Mutating a minibinder against a bS18 acetyltransferase

The starting design is a 65-residue minibinder that lays two helices against the [ribosomal protein bS18]-alanine N-acetyltransferase of an Oscillospiraceae bacterium. Every structure and binding outcome here is computed, not measured.

Target: MSRIDEIYYAEKCCFGEPWSLAMLESEIENPLSFIETVRRDEKTVGYALGRVVADEAELLKICVLCDYRRQGIAEKMLLELLAKMREKGAAACYLEVRSRNLPAISLYKRFGFAEVGLRKNYYHDDDAVLMKKEL

Starting design: DPEKAFMFRDKLRFARGMAERLAAKARAGADPETVREKAQEIVDFFVFETTMLFFGEDNYRRYRL

Backbone model:
């Protein structure tokens, strides 16, 4: 399985409405975007995707395969993404997360993100919480 | 193409958010030259992304001038 196929597998396992392989390839190849991956047992078990435009960054996606959760993998990728965002000159990082995803919101708060907005019914069946971290 | 439409809306969403935040900084008294420079970066981002999405990198360079 190629590295992009492993990322796509993680995407399909983690999200109810996954991006297609073509959409993932397009964003990974985007020069404004960057990816962090974690490998275990010679496979990709998590990935995170970010972008920086001007002085702003966005966390686009982060996921860890179910069997590898609660081992600090998401934390490791988030730390590395934030460091890269600072290196690229971002002053702040933004993200959108389902309002019902309390574990993810808790993780983001531990990393210094604060809620700064809400988009009602943004997802098919949920609201989006907008969060911001100063970098 | 539904995938291109989705990716276009994603880029538009981010560009609009940046513009809204920039407008708020301008109303709060941010330096006009800094505001102008960031506004240009937002426009350049949107032009770059839409050109790449629909026309590819070579066409982006041809049209950007």
């Amino acid at each position: 399985m190629s590295r992009i196929d492993e990322i796509y597998y993680a995407e399909k396992c983690c999200f109810g409405e996954p991006w297609s392989l073509a959409m993932l390839e397009s964003e990974i190849e985007n020069p404004l975007s960057f990816i962090e991956t974690v490998r275990r047992d010679e496979k990709t078990v998590g990935y995170a995707l970010g972008r920086v435009v001007a002085d702003e960054a966005e966390l686009l996606k982060i996921c860890v395969l179910c069997d590898y959760r609660r081992q600090g993998i998401a934390e490791k990728m988030l730390l590395e993404l934030l460091a890269k965002m600072r290196e690229k000159g971002a002053a702040a990082c933004y993200l959108e997360v389902r309002s019902r995803n309390l574990p993810a919101i808790s993780l983001y708060k531990r990393f210094g993100f604060a809620e700064v907005g809400l988009r009602k019914n943004y997802y098919h069946d949920d609201d989006a919480v907008l969060m911001k971290k100063e970098l | 193409d539904p995938e291109k439409a989705f990716m276009f809306r994603d880029k538009l969403r981010f560009a609009r958010g940046m513009a809204e935040r920039l407008a708020a900084k301008a109303r709060a008294g941010a330096d006009p030259e800094t505001v102008r420079e960031k506004a240009q970066e937002i426009v350049d981002f949107f032009v770059f992304e839409t050109t790449m999405l629909f026309f590819g990198e070579d066409n982006y360079r041809r049209y950007r001038l």

The binder's first helix runs from the target's Trp19 and Met23, across strand residues Arg51, Val53 and Glu58, to the acidic pair Asp55 and Glu56. Its second helix returns past the target's Ala54 to the loop holding Asn30, Pro31 and Leu32. Each step mutates the running best, initially this design.

Step 1 is Phe14→Tyr, on a first-helix ring that rests against target Arg51, Val53 and Glu58. What the mutation does to predicted binding is weaken it. No reliable placement of the binder emerges; the added hydroxyl may be hard to accommodate against the strands.

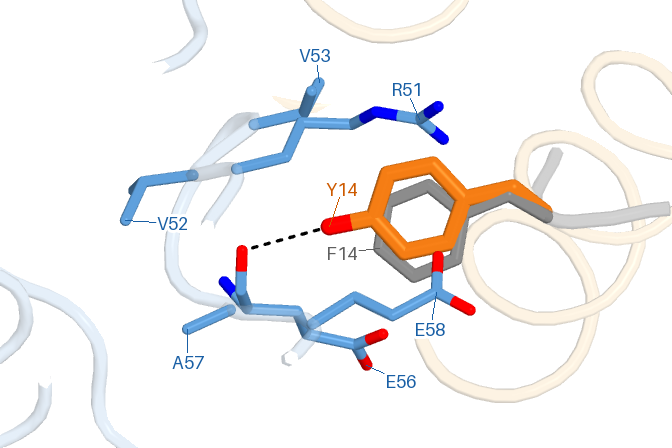
Phe14→Tyr, with the old side chain gray, the new one orange and target residues, including Arg51, Val53 and Glu58, blue. Each close-up shows one of several predicted models, with close polar atoms joined by dashes; only those that persist from model to model count as bonds in the text.

Step 2 is Arg21→Leu. This first-helix arginine forms a salt bridge with target Glu56 and leans on Tyr94. The way I see the prediction, this is a large loss for binding. The binder's position becomes uncertain, plausibly because leucine cannot replace the arginine's polar grip.

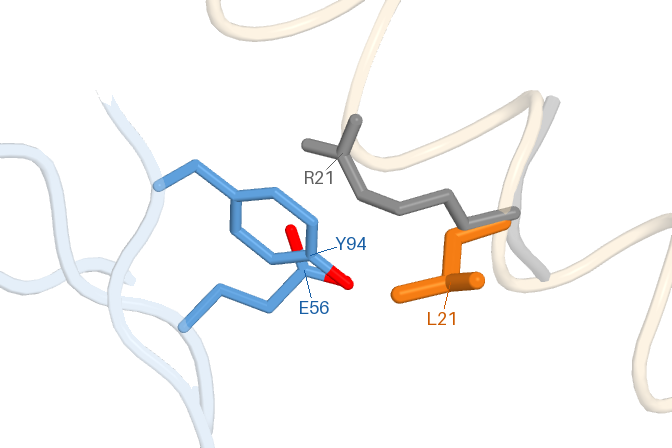
Arg21→Leu, overlaid on the earlier pose beside target Glu56 and Tyr94.

Step 3 pairs Met18→Tyr with Arg21→Val. The methionine touches target Val53 and Glu56, a helical turn from the arginine's salt bridge. With both mutations, affinity is expected to fall sharply. There is no dependable complex to inspect. Losing the arginine could suffice, so the tyrosine's effect is unknown.

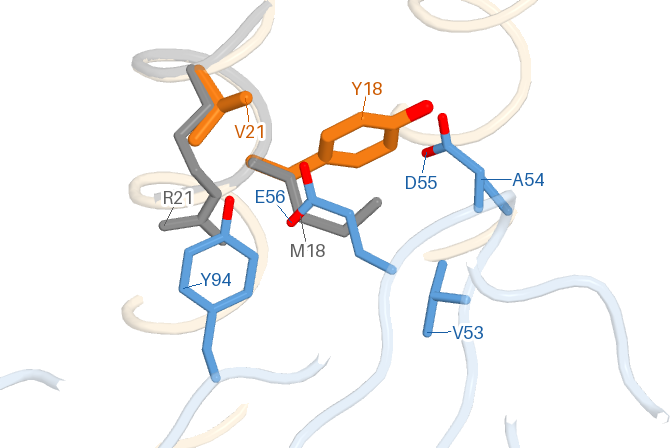
Met18→Tyr and Arg21→Val, overlaid on the earlier pose near target Val53, Glu56 and Tyr94.

Step 4, Glu3→Met, replaces a residue early in the first helix that hydrogen-bonds to target Ser20 and touches Met23. Computed against the running best, the outcome is flat. Methionine keeps only the Met23 contact, suggesting that the hydrogen bond is worth little. The starting design stays.

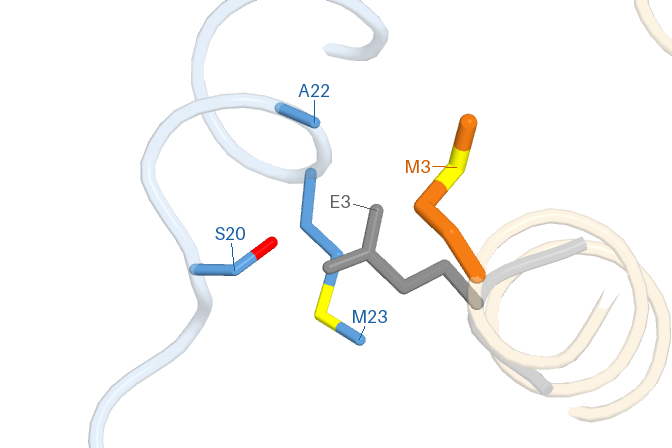
Glu3→Met beside target Ser20, Ala22 and Met23.

Step 5 is Glu41→Arg, where the second helix meets target Ala54. Its effect on modelled binding is to strengthen it, and Arg41 is carried forward. Arginine touches the same alanine, so contacts do not explain the gain. Removing a negative charge near target Asp55 and Glu56 may help.

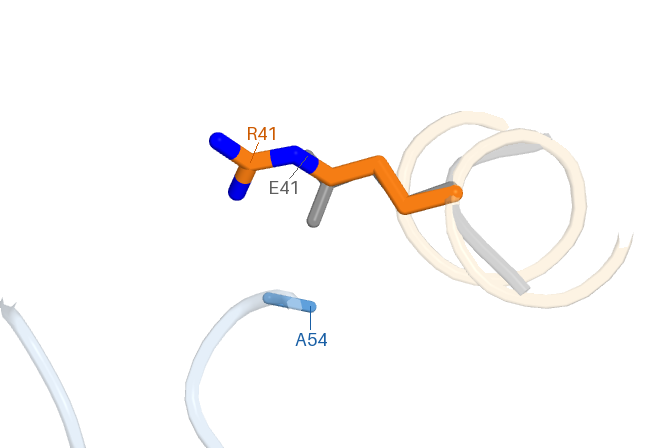
Glu41→Arg beside target Ala54.

Step 6 is Phe48→Tyr, on a second-helix ring that now only grazes target Leu32. I read the prediction as a non-event for binding. Tyrosine settles against target Pro31, apparently to little advantage, and is not kept.

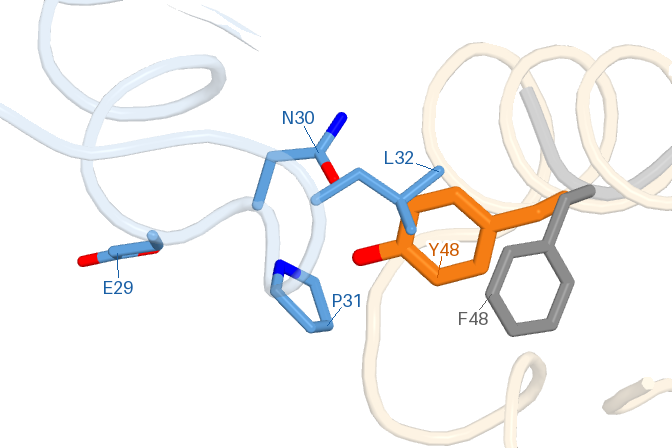
Phe48→Tyr along the target's Glu29, Asn30, Pro31 and Leu32.

Step 7 combines Phe6→His and Met18→Ile. In the first helix, the phenylalanine covers target Trp19 and Met23, and the methionine meets Val53 and Glu56. With this pair, predicted affinity decreases. Histidine only brushes Met23, isoleucine keeps the methionine's partners, and binder Lys38 loses its salt bridge to target Glu56. Reduced hydrophobic cover is a plausible cause, but either mutation could be responsible.

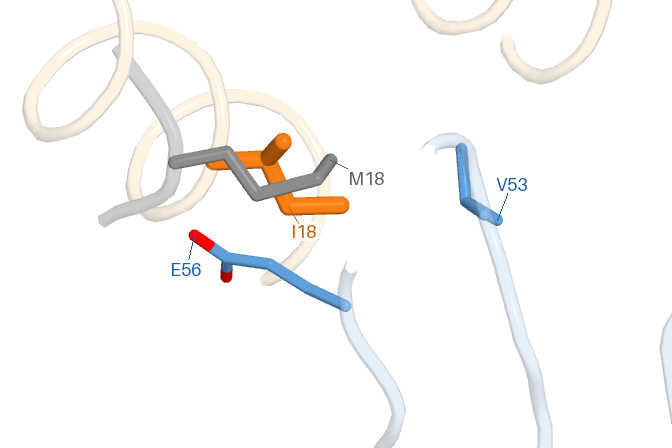
Met18→Ile beside target Val53 and Glu56.

Step 8 is Arg21→Lys, again at the contact with target Glu56 and Tyr94. Against the running best, the computed outcome is strongly negative for binding. The binder cannot be placed with confidence. Positive charge alone seems insufficient; arginine's reach and flat, hydrogen-bonding guanidinium group probably matter.

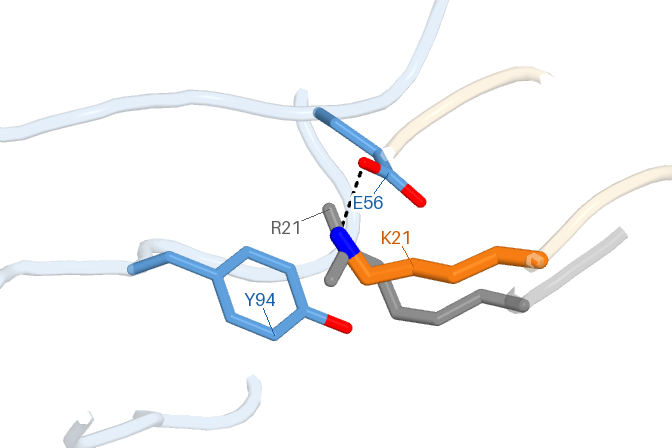
Arg21→Lys beside target Glu56 and Tyr94.

Step 9 makes Arg21→Glu and Lys38→Glu. Both old residues pair with target Glu56, and the lysine, on the second helix, also pairs with Asp55. What these mutations do to predicted binding is weaken it greatly. No trustworthy arrangement results. Repulsion from the acidic patch may compound the arginine's loss, though the effects are not separated.

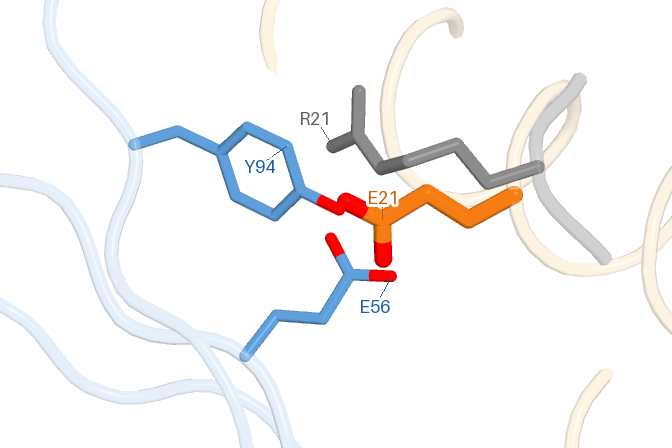
Arg21→Glu, overlaid on the earlier pose beside target Glu56 and Tyr94.

Step 10, Met18→Ser, changes the side chain lying on target Val53 and Glu56. As I see it, this is a loss for modelled binding. Serine hydrogen-bonds to Glu56, but the Val53 contact goes, as does binder Lys38's bridge to Glu56. A small polar group seems a poor substitute for nonpolar bulk here.

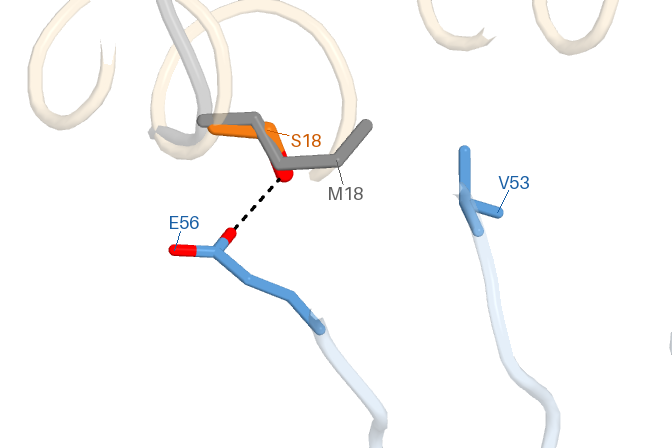
Met18→Ser beside target Val53 and Glu56.

Step 11 is Arg41→Ala, at the contact with target Ala54. With this mutation, affinity is expected to stay put, and Arg41 remains. Alanine only skims target Val53 and Ala54, which suggests that the earlier gain came mostly from removing glutamate.

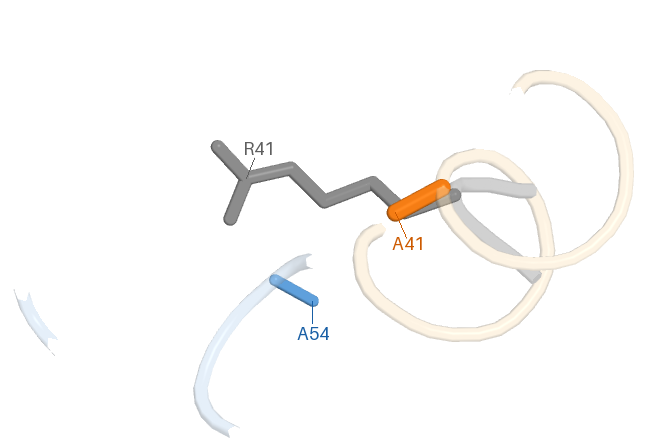
Arg41→Ala beside target Ala54.

Step 12 joins Glu3→Ile with Asp10→Asn. The glutamate meets target Ser20 and Met23, while the first-helix aspartate forms a salt bridge with target Arg51. Computed against the running best, the result is negative for binding. Isoleucine retains Met23, but asparagine makes only glancing contacts, and binder Phe14 also leaves Arg51. I suspect the lost bridge, though this pair cannot establish that.

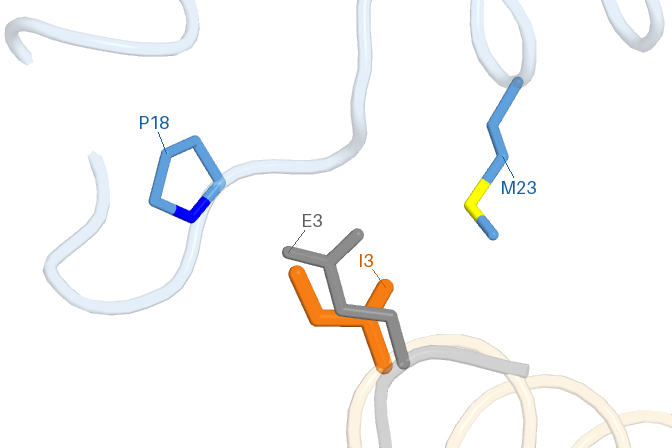
Glu3→Ile near target Pro18 and Met23, with the old binder overlaid on the new pose.

Step 13 is Lys11→Tyr with Arg21→Met. The first-helix lysine pairs with target Glu27 and lies against the like-charged Arg51; binder Arg21 holds target Glu56 and Tyr94. The predicted effect is to weaken binding severely. The complex is too uncertain to read. This matches the other Arg21 replacements and says little about the tyrosine.

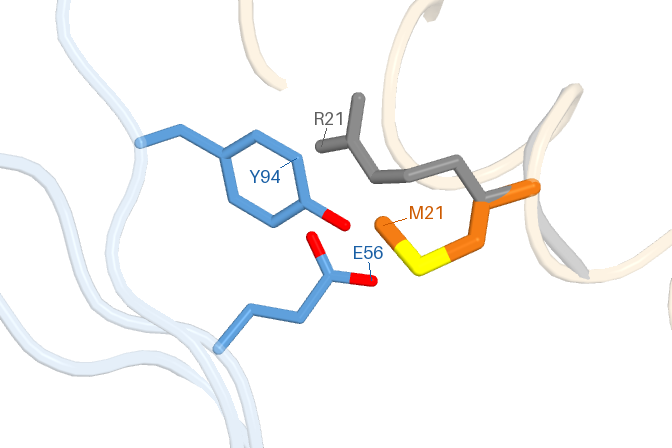
Arg21→Met, overlaid on the earlier pose beside target Glu56 and Tyr94.

Step 14 is Phe45→Met, where a second-helix ring presses on target Leu32, Arg51 and Val53. I read this as a large predicted gain, and Met45 joins the running best. Methionine keeps Leu32 and Val53, while binder Glu49 gains contact with Leu32 and a salt bridge to Arg51. Binder Phe14 and Lys38 give up some packing. Perhaps a slimmer, flexible side chain lets the helix seat better.

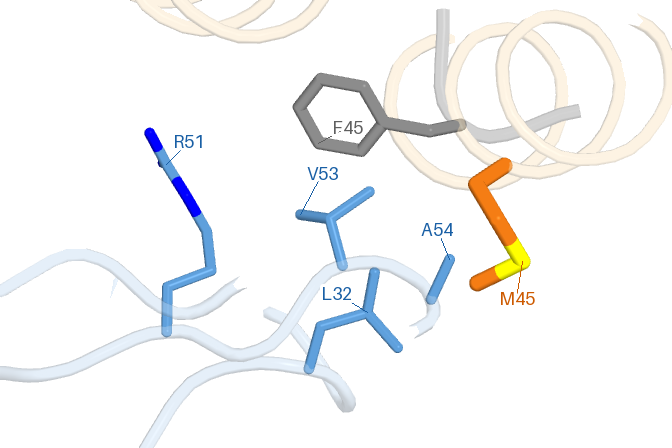
Phe45→Met among target Leu32, Arg51, Val53 and Ala54.

Step 15 combines Met45→Glu and Phe48→Tyr. The methionine touches target Leu32 and Val53, the phenylalanine Pro31 and Leu32. With both mutations, predicted affinity increases, and both are kept. Binder Glu45 lies against Val53 and hydrogen-bonds to the target's Ala54 backbone, which binder Arg41 now does too. The tyrosine keeps the loop contacts, while binder Glu49 loses its bridge to target Arg51. The backbone bonds may explain the gain, since Phe48→Tyr alone was neutral, although on an earlier design.

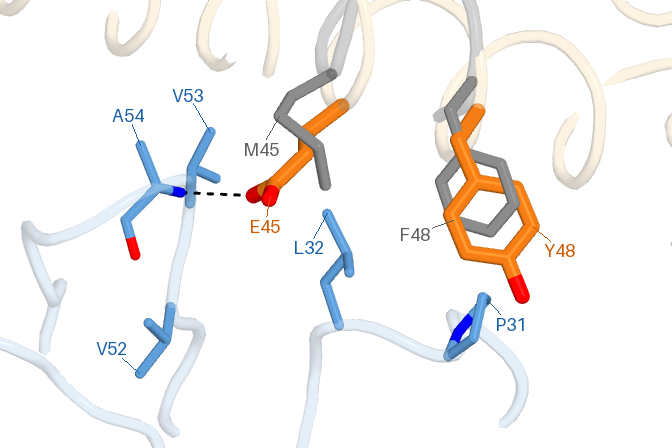
Met45→Glu and Phe48→Tyr near target Pro31, Leu32, Val53 and Ala54.

Step 16, Glu3→Tyr, returns to the contact with target Ser20 and Met23. Compared with the running best, computed binding is flat, so Glu3 stays. Tyrosine gives up the hydrogen bond and lies on target Ala22 and Met23, apparently an even trade.

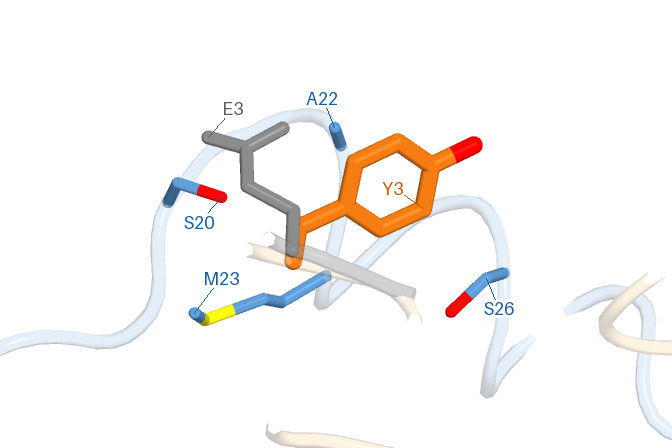
Glu3→Tyr near target Ser20, Ala22, Met23 and Ser26.

Step 17 makes Glu3→Ile alone, at that same contact. What it does to predicted binding is leave it about as is, and it is not adopted. Isoleucine also meets target Ala22 and Met23. This tolerance points further toward Asp10→Asn as the trouble in step 12, though the surrounding design has changed.

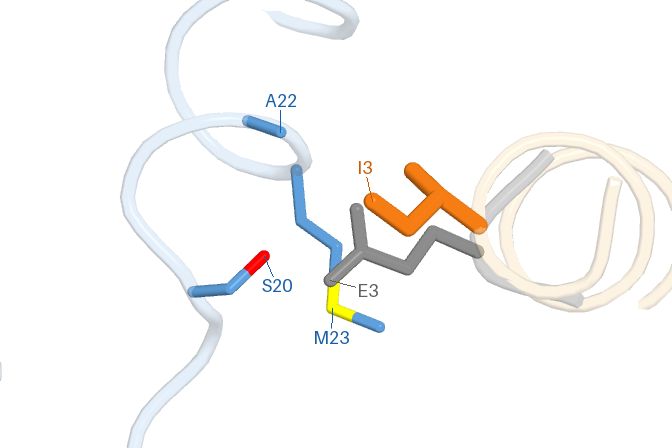
Glu3→Ile beside target Ser20, Ala22 and Met23.

Step 18 is Phe14→Ala, at a ring now touching target Val53, Glu56, Glu58 and Tyr94. To my eye, the prediction is a non-event for binding, and Phe14 stays. Alanine scarcely reaches target Arg51 and Glu58, so the contacts do not explain the result. The site may tolerate a smaller side chain more readily than an added hydroxyl.

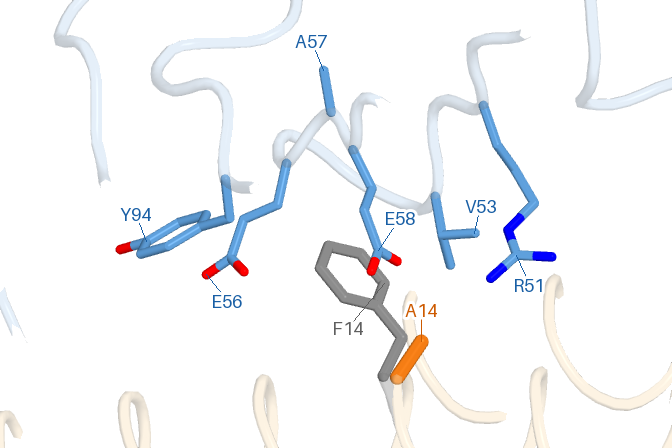
Phe14→Ala among target Arg51, Val53, Glu56, Glu58 and Tyr94.

Step 19 is Leu53→Asp, on the binder's second helix, where leucine lightly brushes target Ser26. With this mutation, affinity is expected to drop steeply, and it is discarded. Aspartate finds no lasting target partner, while contacts shift elsewhere, with binder Lys11 reaching target Asn30 and binder Glu49 pairing with target Arg51. These changes do not explain the loss. Aspartate may disturb the binder's own helix or packing.

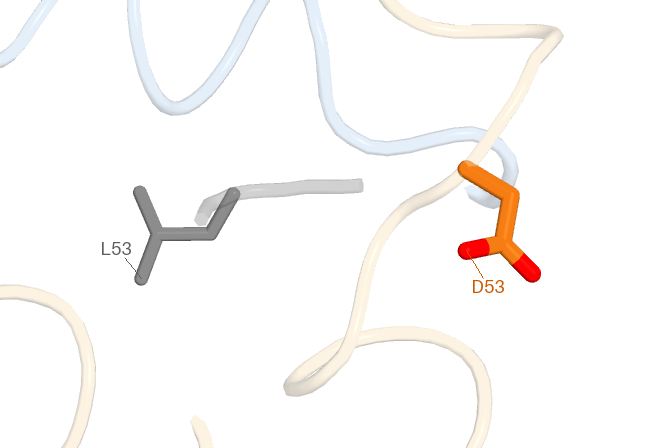
Leu53→Asp, with the old binder overlaid on the new pose and no target residue near enough to draw.

The best design overall comes from step 15 and carries Glu41→Arg, Phe45→Glu and Phe48→Tyr. It is predicted to bind far better than the start, with a confidently modelled interface.

Final design: DPEKAFMFRDKLRFARGMAERLAAKARAGADPETVREKAQRIVDEFVYETTMLFFGEDNYRRYRL

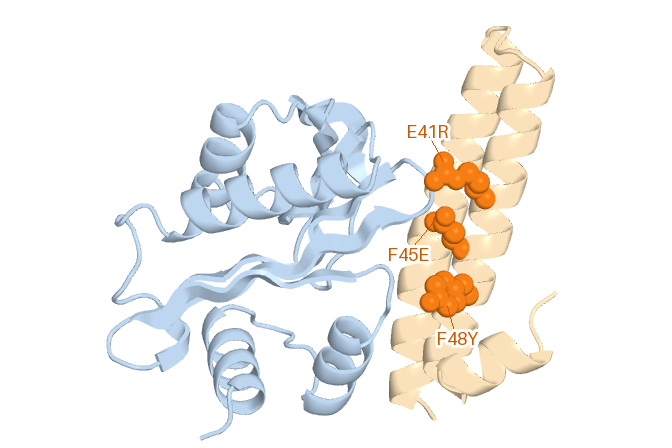
The final complex, with the target pale blue, the binder pale orange and side chains that differ from the start as orange spheres.

For this target, the predictions most clearly favor arginine at binder position 21, against target Glu56 and Tyr94; even lysine does not substitute. They favor methionine at 18 over target Val53, and a flexible side chain in place of phenylalanine at 45. The best combination tried has Glu45 reaching the target's Ala54 backbone and Tyr48 on the target's Pro31 and Leu32. At binder position 41, arginine or alanine is preferred to glutamate. Paired mutations suggest, less firmly, keeping binder Phe6 on target Trp19 and Met23, and binder Asp10 opposite target Arg51.

Binder position 3 is permissive, and 14 accepts alanine. Besides replacing Arg21, the changes that the predictions discourage are tyrosine at 14, serine at 18 and aspartate at 53, where the binder's leucine is worth keeping despite its slight contact with the target.